The target was a RES domain-containing protein from Cytophagales, with this sequence: MLDGIGAQLRGGRWNVRGRPLVYTATTPELCFLEYMVHLEGTPLADLPPLILCEIEIPDDAITWLEAADLPSGWNNTQVTPAGLPQFMDAQFRQHSTLGIALPSVVVPLSPSRNVLIDPLHPMSVQCRVLRIEPYPIDPRLPTATLLA

Its binding site spanned several β-strands and the helices and loops around them. A 75-residue minibinder paired its first strand with a target strand and reached the surrounding surface with loops and two helices.

The starting binder was: RRRPPGMERSEREGYGILWILVVVDADGRIIGAAIPDPRATEEERRARVRAAFDLLVRNPASAEVRRRFLRYRPR

Predicted starting complex, target first:
């Protein structure tokens, strides 16, 4: 999962440099899969302990985008289009919204969504953590470098 | 059609449920998002995750959640 601070400093797939976004998901399994695809060769056995957090958010403060609303090529895993961060920044400004939900590139056809949260939005103070649980990695998962 | 049925509702009306995966050290400090940044120092990584965590957990109940969090100490 992309963190908001790292994305703020360098930009990420959906945010311009200097614009913090918090990357969340509607299901815990999507959170984990997004984490897995960004390991960049780090073996699972070398990972520090993970914590899964359940977060409560005002649900009418989320704007839902569908694939048809997204720029052409948004889901291309081989070539990332250049304009995705600017598109998303415009969406946050246009909708004045706490969060934007969108389909995942990682799990096509899933009803699960990535949800980008603007941590600076005034309604962010209404979010709260409901549960914090250790997230042990199942030992049956591959422990070798997956991306090599 | 108002919202796709992709987000679970909280027990409190008007709220939904989202999930985030965070990384902590042996002392229970949040030390990074799930994605390593090879250019970041350990200090920068900790500051990044703490800031994001604090932004997500800014309500009066946070102190109780933090107390419970520390008792579960990540490995």
């Amino acid at each position: 999962m992309l963190d908001g601070i790292g994305a703020q400093l360098r930009g990420g797939r959906w945010n311009v440099r200097g614009r913090p976004l918090v990357y969340t998901a509607t299901t815990p399994e999507l959170c984990f899969l997004e984490y897995m695809v960004h390991l960049e060769g780090t073996p699972l056995a070398d990972l520090p302990p993970l914590i899964l957090c359940e977060i409560e958010i005002p649900d009418d403060a989320i704007t839902w985008l569908e694939a048809a609303d997204l720029p052409s090529g948004w889901n291309n895993t081989q070539v990332t289009p250049a304009g995705l961060p600017q598109f998303m920044d415009a969406q946050f400004r246009q909708h004045s919204t706490l969060g934007i939900a969108l389909p995942s590139v990682v799990v096509p056809l899933s009803p699960s969504r990535n949800v980008l949260i603007d941590p600076l939005h005034p309604m962010s103070v209404q979010c709260r953590v409901l549960r914090i649980e250790p997230y042990p990695i199942d030992p049956r998962l591959p422990t070798a470098t997956l991306l090599a | 059609r108002r919202r796709p049925p992709g987000m679970e509702r909280s027990e409190r009306e008007g709220y939904g449920i989202l999930w985030i995966l965070v990384v902590v050290d042996a002392d229970g400090r949040i030390i990074g998002a799930a994605i390593p940044d090879p250019r970041a120092t350990e200090e920068e990584r900790r500051a990044r995750v703490r800031a994001a965590f604090d932004l997500l957990v800014r309500n009066p109940a946070s102190a109780e959640v933090r107390r419970r969090f520390l008792r579960y100490r990540p490995r």

All structures and outcomes here were predicted by a model, so real binding may differ. Each design made one swap in the template, the best binder up to that point.

R48K changed an arginine in the binder's first helix that formed a salt bridge with target Asp3, touched Ile5 and Gly6, and lay near the like-charged Arg10. Predicted affinity held level, and the template stayed. The lysine found no steady partner and the binder shifted, suggesting that the arginine's contacts added little overall.

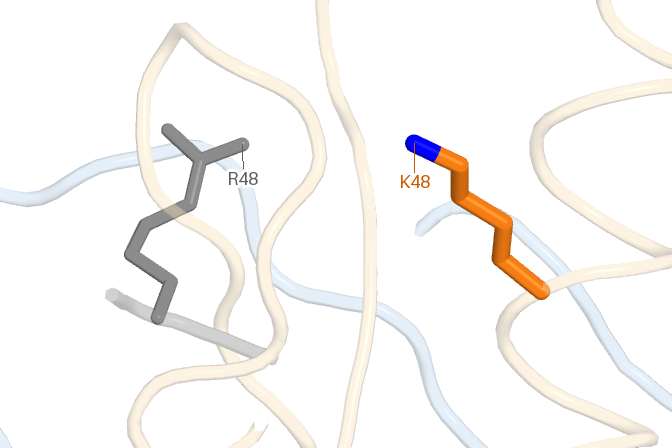
R48K, with the old binder laid onto the new pose, the old side chain gray and the new one orange; target residues, blue elsewhere, are too distant to be drawn. In every panel, a dashed line is a polar contact in that particular model; only those that persist from model to model count as bonds in the text.

L21F replaced a first-strand leucine lying among target Phe32, Tyr35, Leu50, Leu52 and Tyr135. The design was equivalent by the score and was set aside. The ring added target Cys31 and Ile51 but lost Tyr35, so this hydrophobic patch seemed to accept extra bulk without rewarding it.

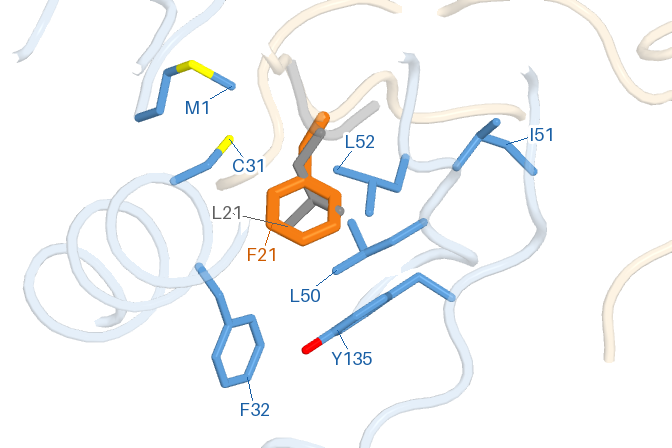
L21F, with target Cys31, Phe32, Leu50, Ile51, Leu52 and Tyr135.

I20V shortened the preceding residue, which touched target Thr24, Cys53 and Ile55. The swap was expected neither to help nor to hurt, and isoleucine stayed. The binder moved and packing against Cys53 was lost, but valine kept the other two contacts and the backbone hydrogen bond to Cys53, which probably sufficed.

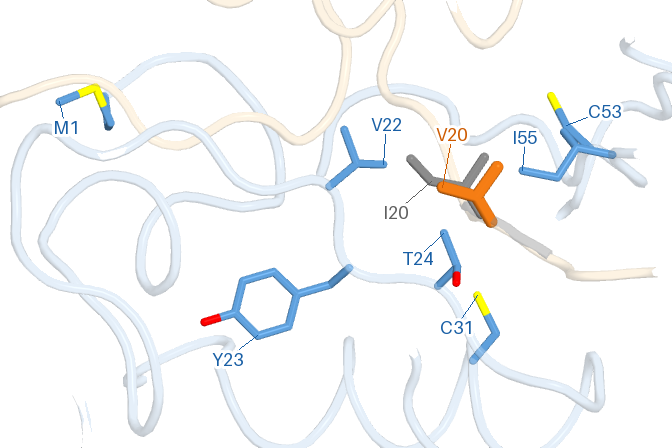
I20V, with target Thr24, Cys53 and Ile55.

V22A trimmed a strand valine that rested against target Ile51 and shared a backbone hydrogen bond with it. Predicted affinity was essentially unchanged, as was the template. Alanine preserved both interactions, consistent with a position that depended mainly on its backbone.

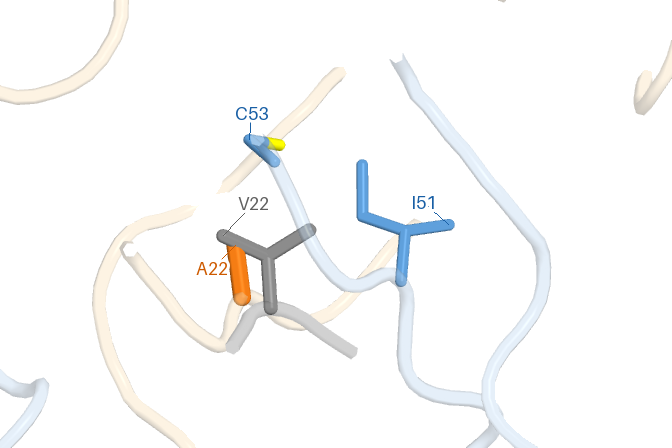
V22A, beside target Ile51 and Cys53.

R12W replaced a loop arginine that formed a salt bridge with target Glu56, close to the positive Arg128. Predicted affinity fell sharply, and the swap was dropped. The binder could no longer be placed reliably, leaving no new contacts to interpret. A bulky aromatic ring may have been a poor fit for this charged surface.

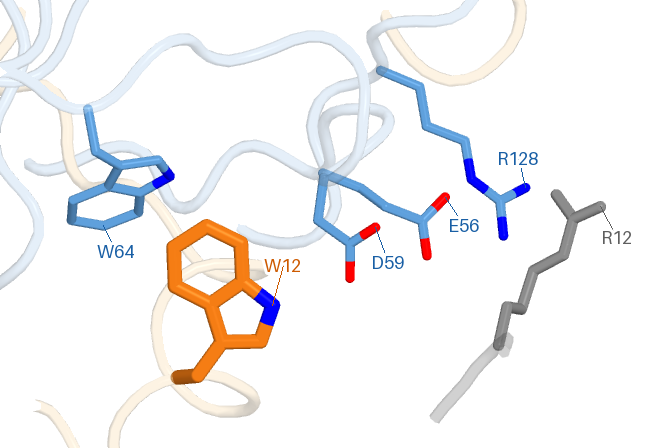
R12W laid onto the template's pose, with target Glu56, Asp59, Trp64 and Arg128.

A34F enlarged a loop alanine that only grazed target Tyr35. The design was on a par with the template by the score and did not replace it. The binder settled differently, and the ring made no lasting contact, so the added hydrophobic surface apparently went unused.

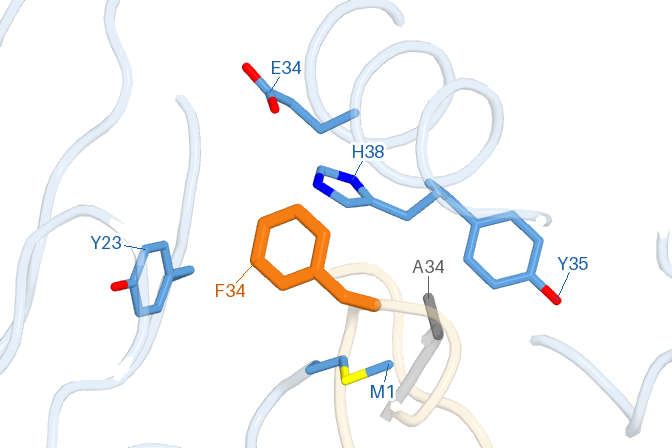
A34F, with target Tyr23, Glu34, Tyr35 and His38.

G14K added a side chain to a loop glycine whose backbone hydrogen-bonded to that of target Asp59. It was predicted to weaken binding greatly, and glycine was retained. No dependable pose emerged. Although lysine could in principle pair with aspartate, the loop may have needed the close approach or unusual backbone angles that glycine allows.

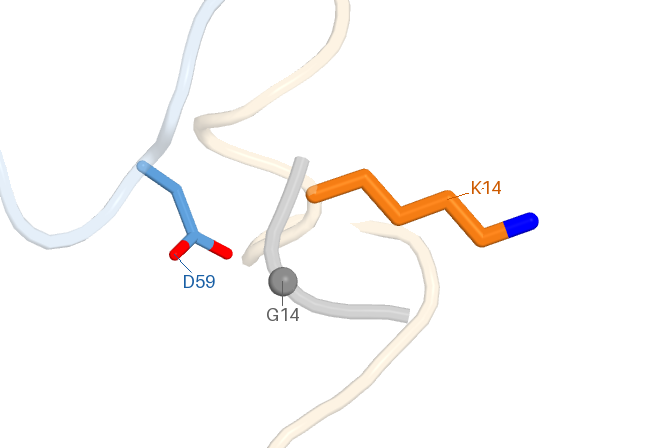
G14K laid onto the template's pose, beside target Asp59.

W19K replaced a strand tryptophan spread over target Thr27, Pro28, Leu52, Cys53 and Glu54, with a backbone hydrogen bond to Ala25. Predicted affinity hardly moved, and tryptophan stayed. Lysine kept the backbone bond, still touched Thr27 and Pro28, and formed a salt bridge with Glu54 that perhaps offset the lost packing.

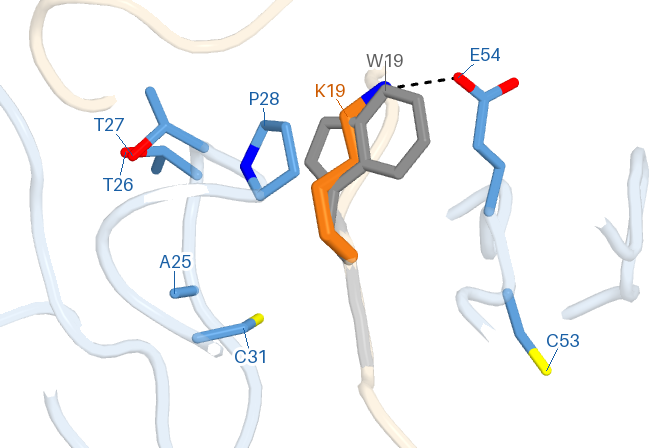
W19K, with target Ala25, Thr27, Pro28 and Glu54.

L55F changed a first-helix leucine that just brushed target Ser124. Predicted affinity rose, and this design became the template. Phenylalanine reached target Val22, Ile55, Ile117, Pro119, Ser124 and Cys127. The larger side chain probably filled a mostly hydrophobic pocket that leucine had left open.

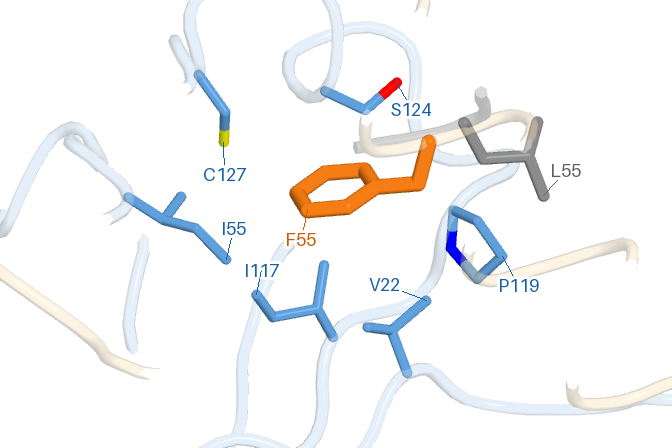
L55F, with target Val22, Ile55, Ile117, Pro119, Ser124 and Cys127.

F69I replaced a second-helix phenylalanine that, in the new template, touched target Cys53 and Ile132. The design was superior by the score, and the swap was carried forward with L55F. Isoleucine lay against target Val129 and Ile132, while binder Ile20 gained contacts with target Val22 and Thr24. The smaller residue may have let helix and strand settle better, though the contacts alone did not establish why.

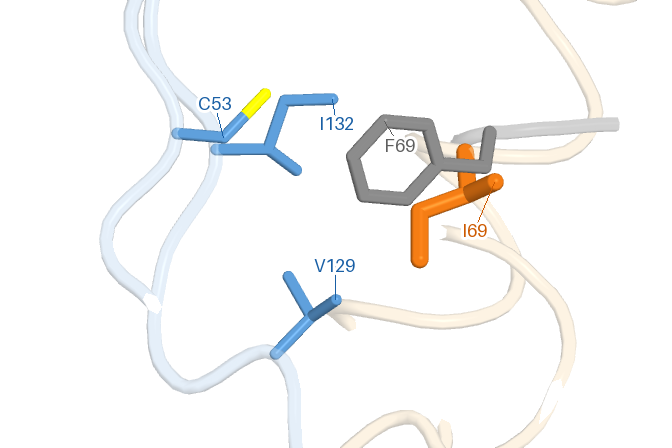
F69I, with target Cys53, Val129 and Ile132.

P60A altered a proline between the binder's helices that skimmed target Arg128 and Val129. No real change in binding was predicted, and the template stood. Alanine only grazed Val129, suggesting a peripheral position where proline's rigidity mattered little.

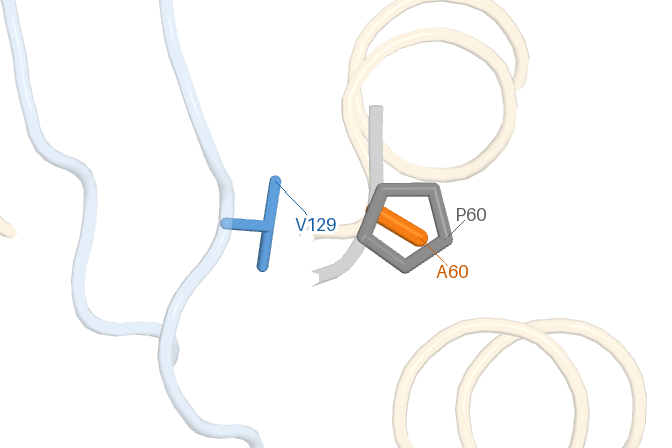
P60A, beside target Val129.

R12K returned to the loop arginine paired with target Glu56 near Arg128. Predicted affinity remained about the same, and arginine was kept. Lysine still leaned on Glu56 but formed no salt bridge. The bridge therefore seemed dispensable, and the earlier penalty for tryptophan more likely came from its shape or hydrophobicity.

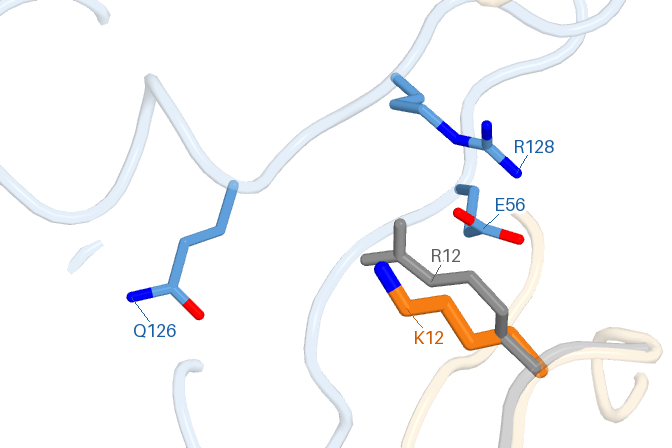
R12K, with target Glu56, Gln126 and Arg128.

F55D replaced the first-helix ring seated among target Val22, Ile55, Ile117, Pro119, Ser124 and Cys127. The design was far inferior by the score, so phenylalanine remained. Aspartate held no stable contact, and the binder shifted. A short, charged side chain presumably could neither fill the pocket nor shed its water cheaply enough to enter it.

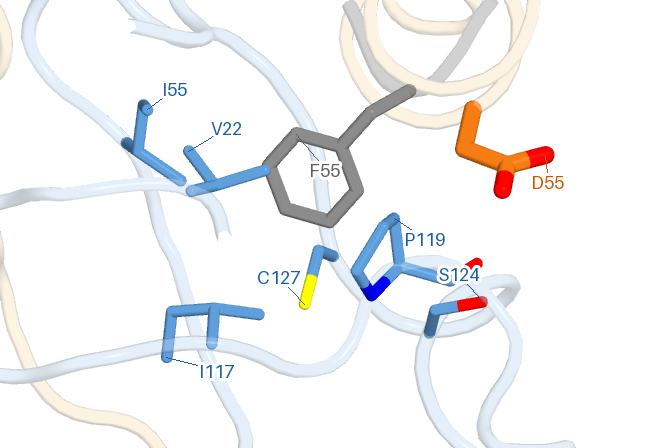
F55D, with target Val22, Ile55, Ile117, Pro119, Ser124 and Cys127.

G16M changed a first-strand glycine that shared a backbone hydrogen bond with target Ile57. The swap was expected to be neutral and was not adopted. Methionine kept the bond and touched target Ile57, Asp59 and Trp64, while binder Met7 lost its contacts with target Asp59 and Ile62. One methionine may simply have taken over surface from the other.

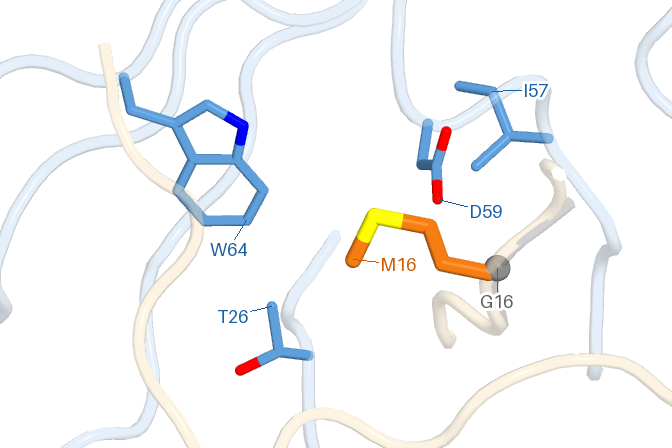
G16M, with target Thr26, Ile57, Asp59 and Trp64.

I35P replaced a loop isoleucine that touched target Glu34 and His38. It was predicted to strengthen binding and joined the template. Proline lay against target Tyr23 and Glu34, and salt bridges appeared from binder Asp37 and Glu43 to target Arg10 and Arg17, respectively. By restricting the backbone, proline may have held the loop in a shape that suited those pairings.

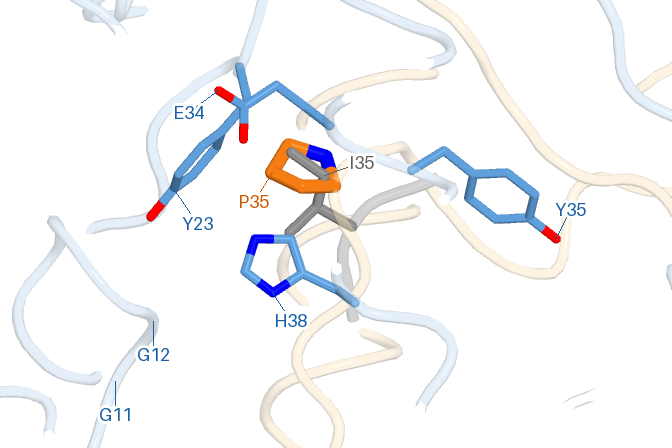
I35P, with target Tyr23, Glu34, Tyr35 and His38.

L21I moved the branch point of the strand leucine surrounded by target Cys31, Phe32, Tyr35, Leu50, Leu52 and Tyr135. Predicted affinity was much the same, and leucine stayed. Isoleucine lost both tyrosines but kept the rest. As with phenylalanine here, hydrophobic character seemed to matter more than exact shape.

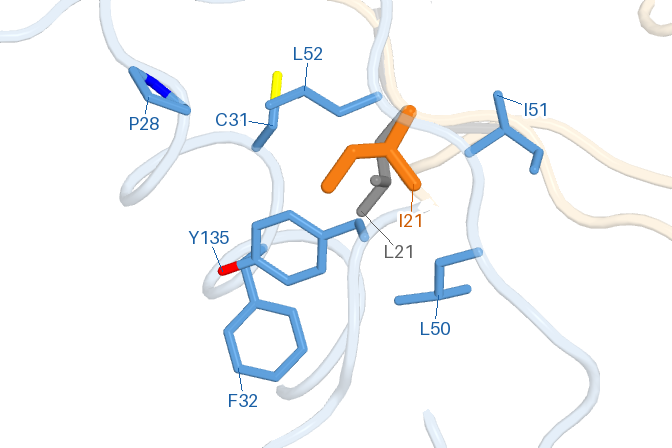
L21I, with target Cys31, Phe32, Leu50, Leu52 and Tyr135.

R68E reversed the charge of a second-helix arginine that touched target Ile132 and formed a salt bridge with Glu133. The design was comparable by the score, leaving the template in place. Glutamate kept the Ile132 contact without the bridge, which had probably contributed little, as is common for charge pairs exposed to water.

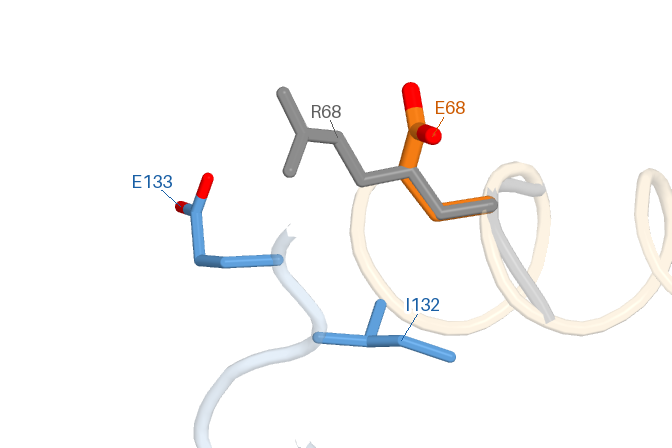
R68E, beside target Ile132 and Glu133.

The best design overall carried I35P/L55F/F69I. It was far superior to the starting binder by the score, and its interface was predicted with confidence. Its sequence was: RRRPPGMERSEREGYGILWILVVVDADGRIIGAAPPDPRATEEERRARVRAAFDFLVRNPASAEVRRRILRYRPR

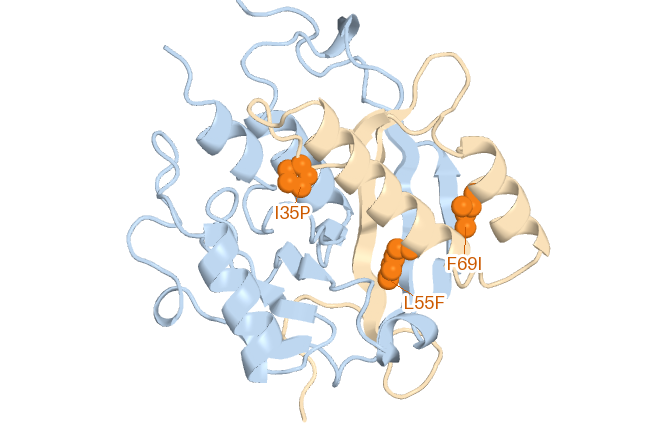
The whole final complex, with the target pale blue, the binder pale orange and the I35P/L55F/F69I side chains as orange spheres.

The predictions favored a binder whose residues 14 to 24 made backbone hydrogen bonds along the target from Asp59 to Pro49, supported by hydrophobic side chains at binder positions 18, 20 and 21. The strand tolerated valine at 20, phenylalanine or isoleucine at 21, alanine at 22, methionine at 16 and even lysine at 19. The predicted gains lay outside it: an aromatic ring at binder position 55 for the pocket around target Val22, Ile55 and Ile117, a branched aliphatic residue at 69 against target Val129 and Ile132, and proline at 35 beside target Tyr23 and Glu34.

They disfavored aspartate at binder position 55, tryptophan in place of a flexible, positive residue at 12, and lysine in place of the loop glycine at 14. By contrast, the salt bridges made by binder Arg12, Arg48 and Arg68 could each be given up at little predicted cost.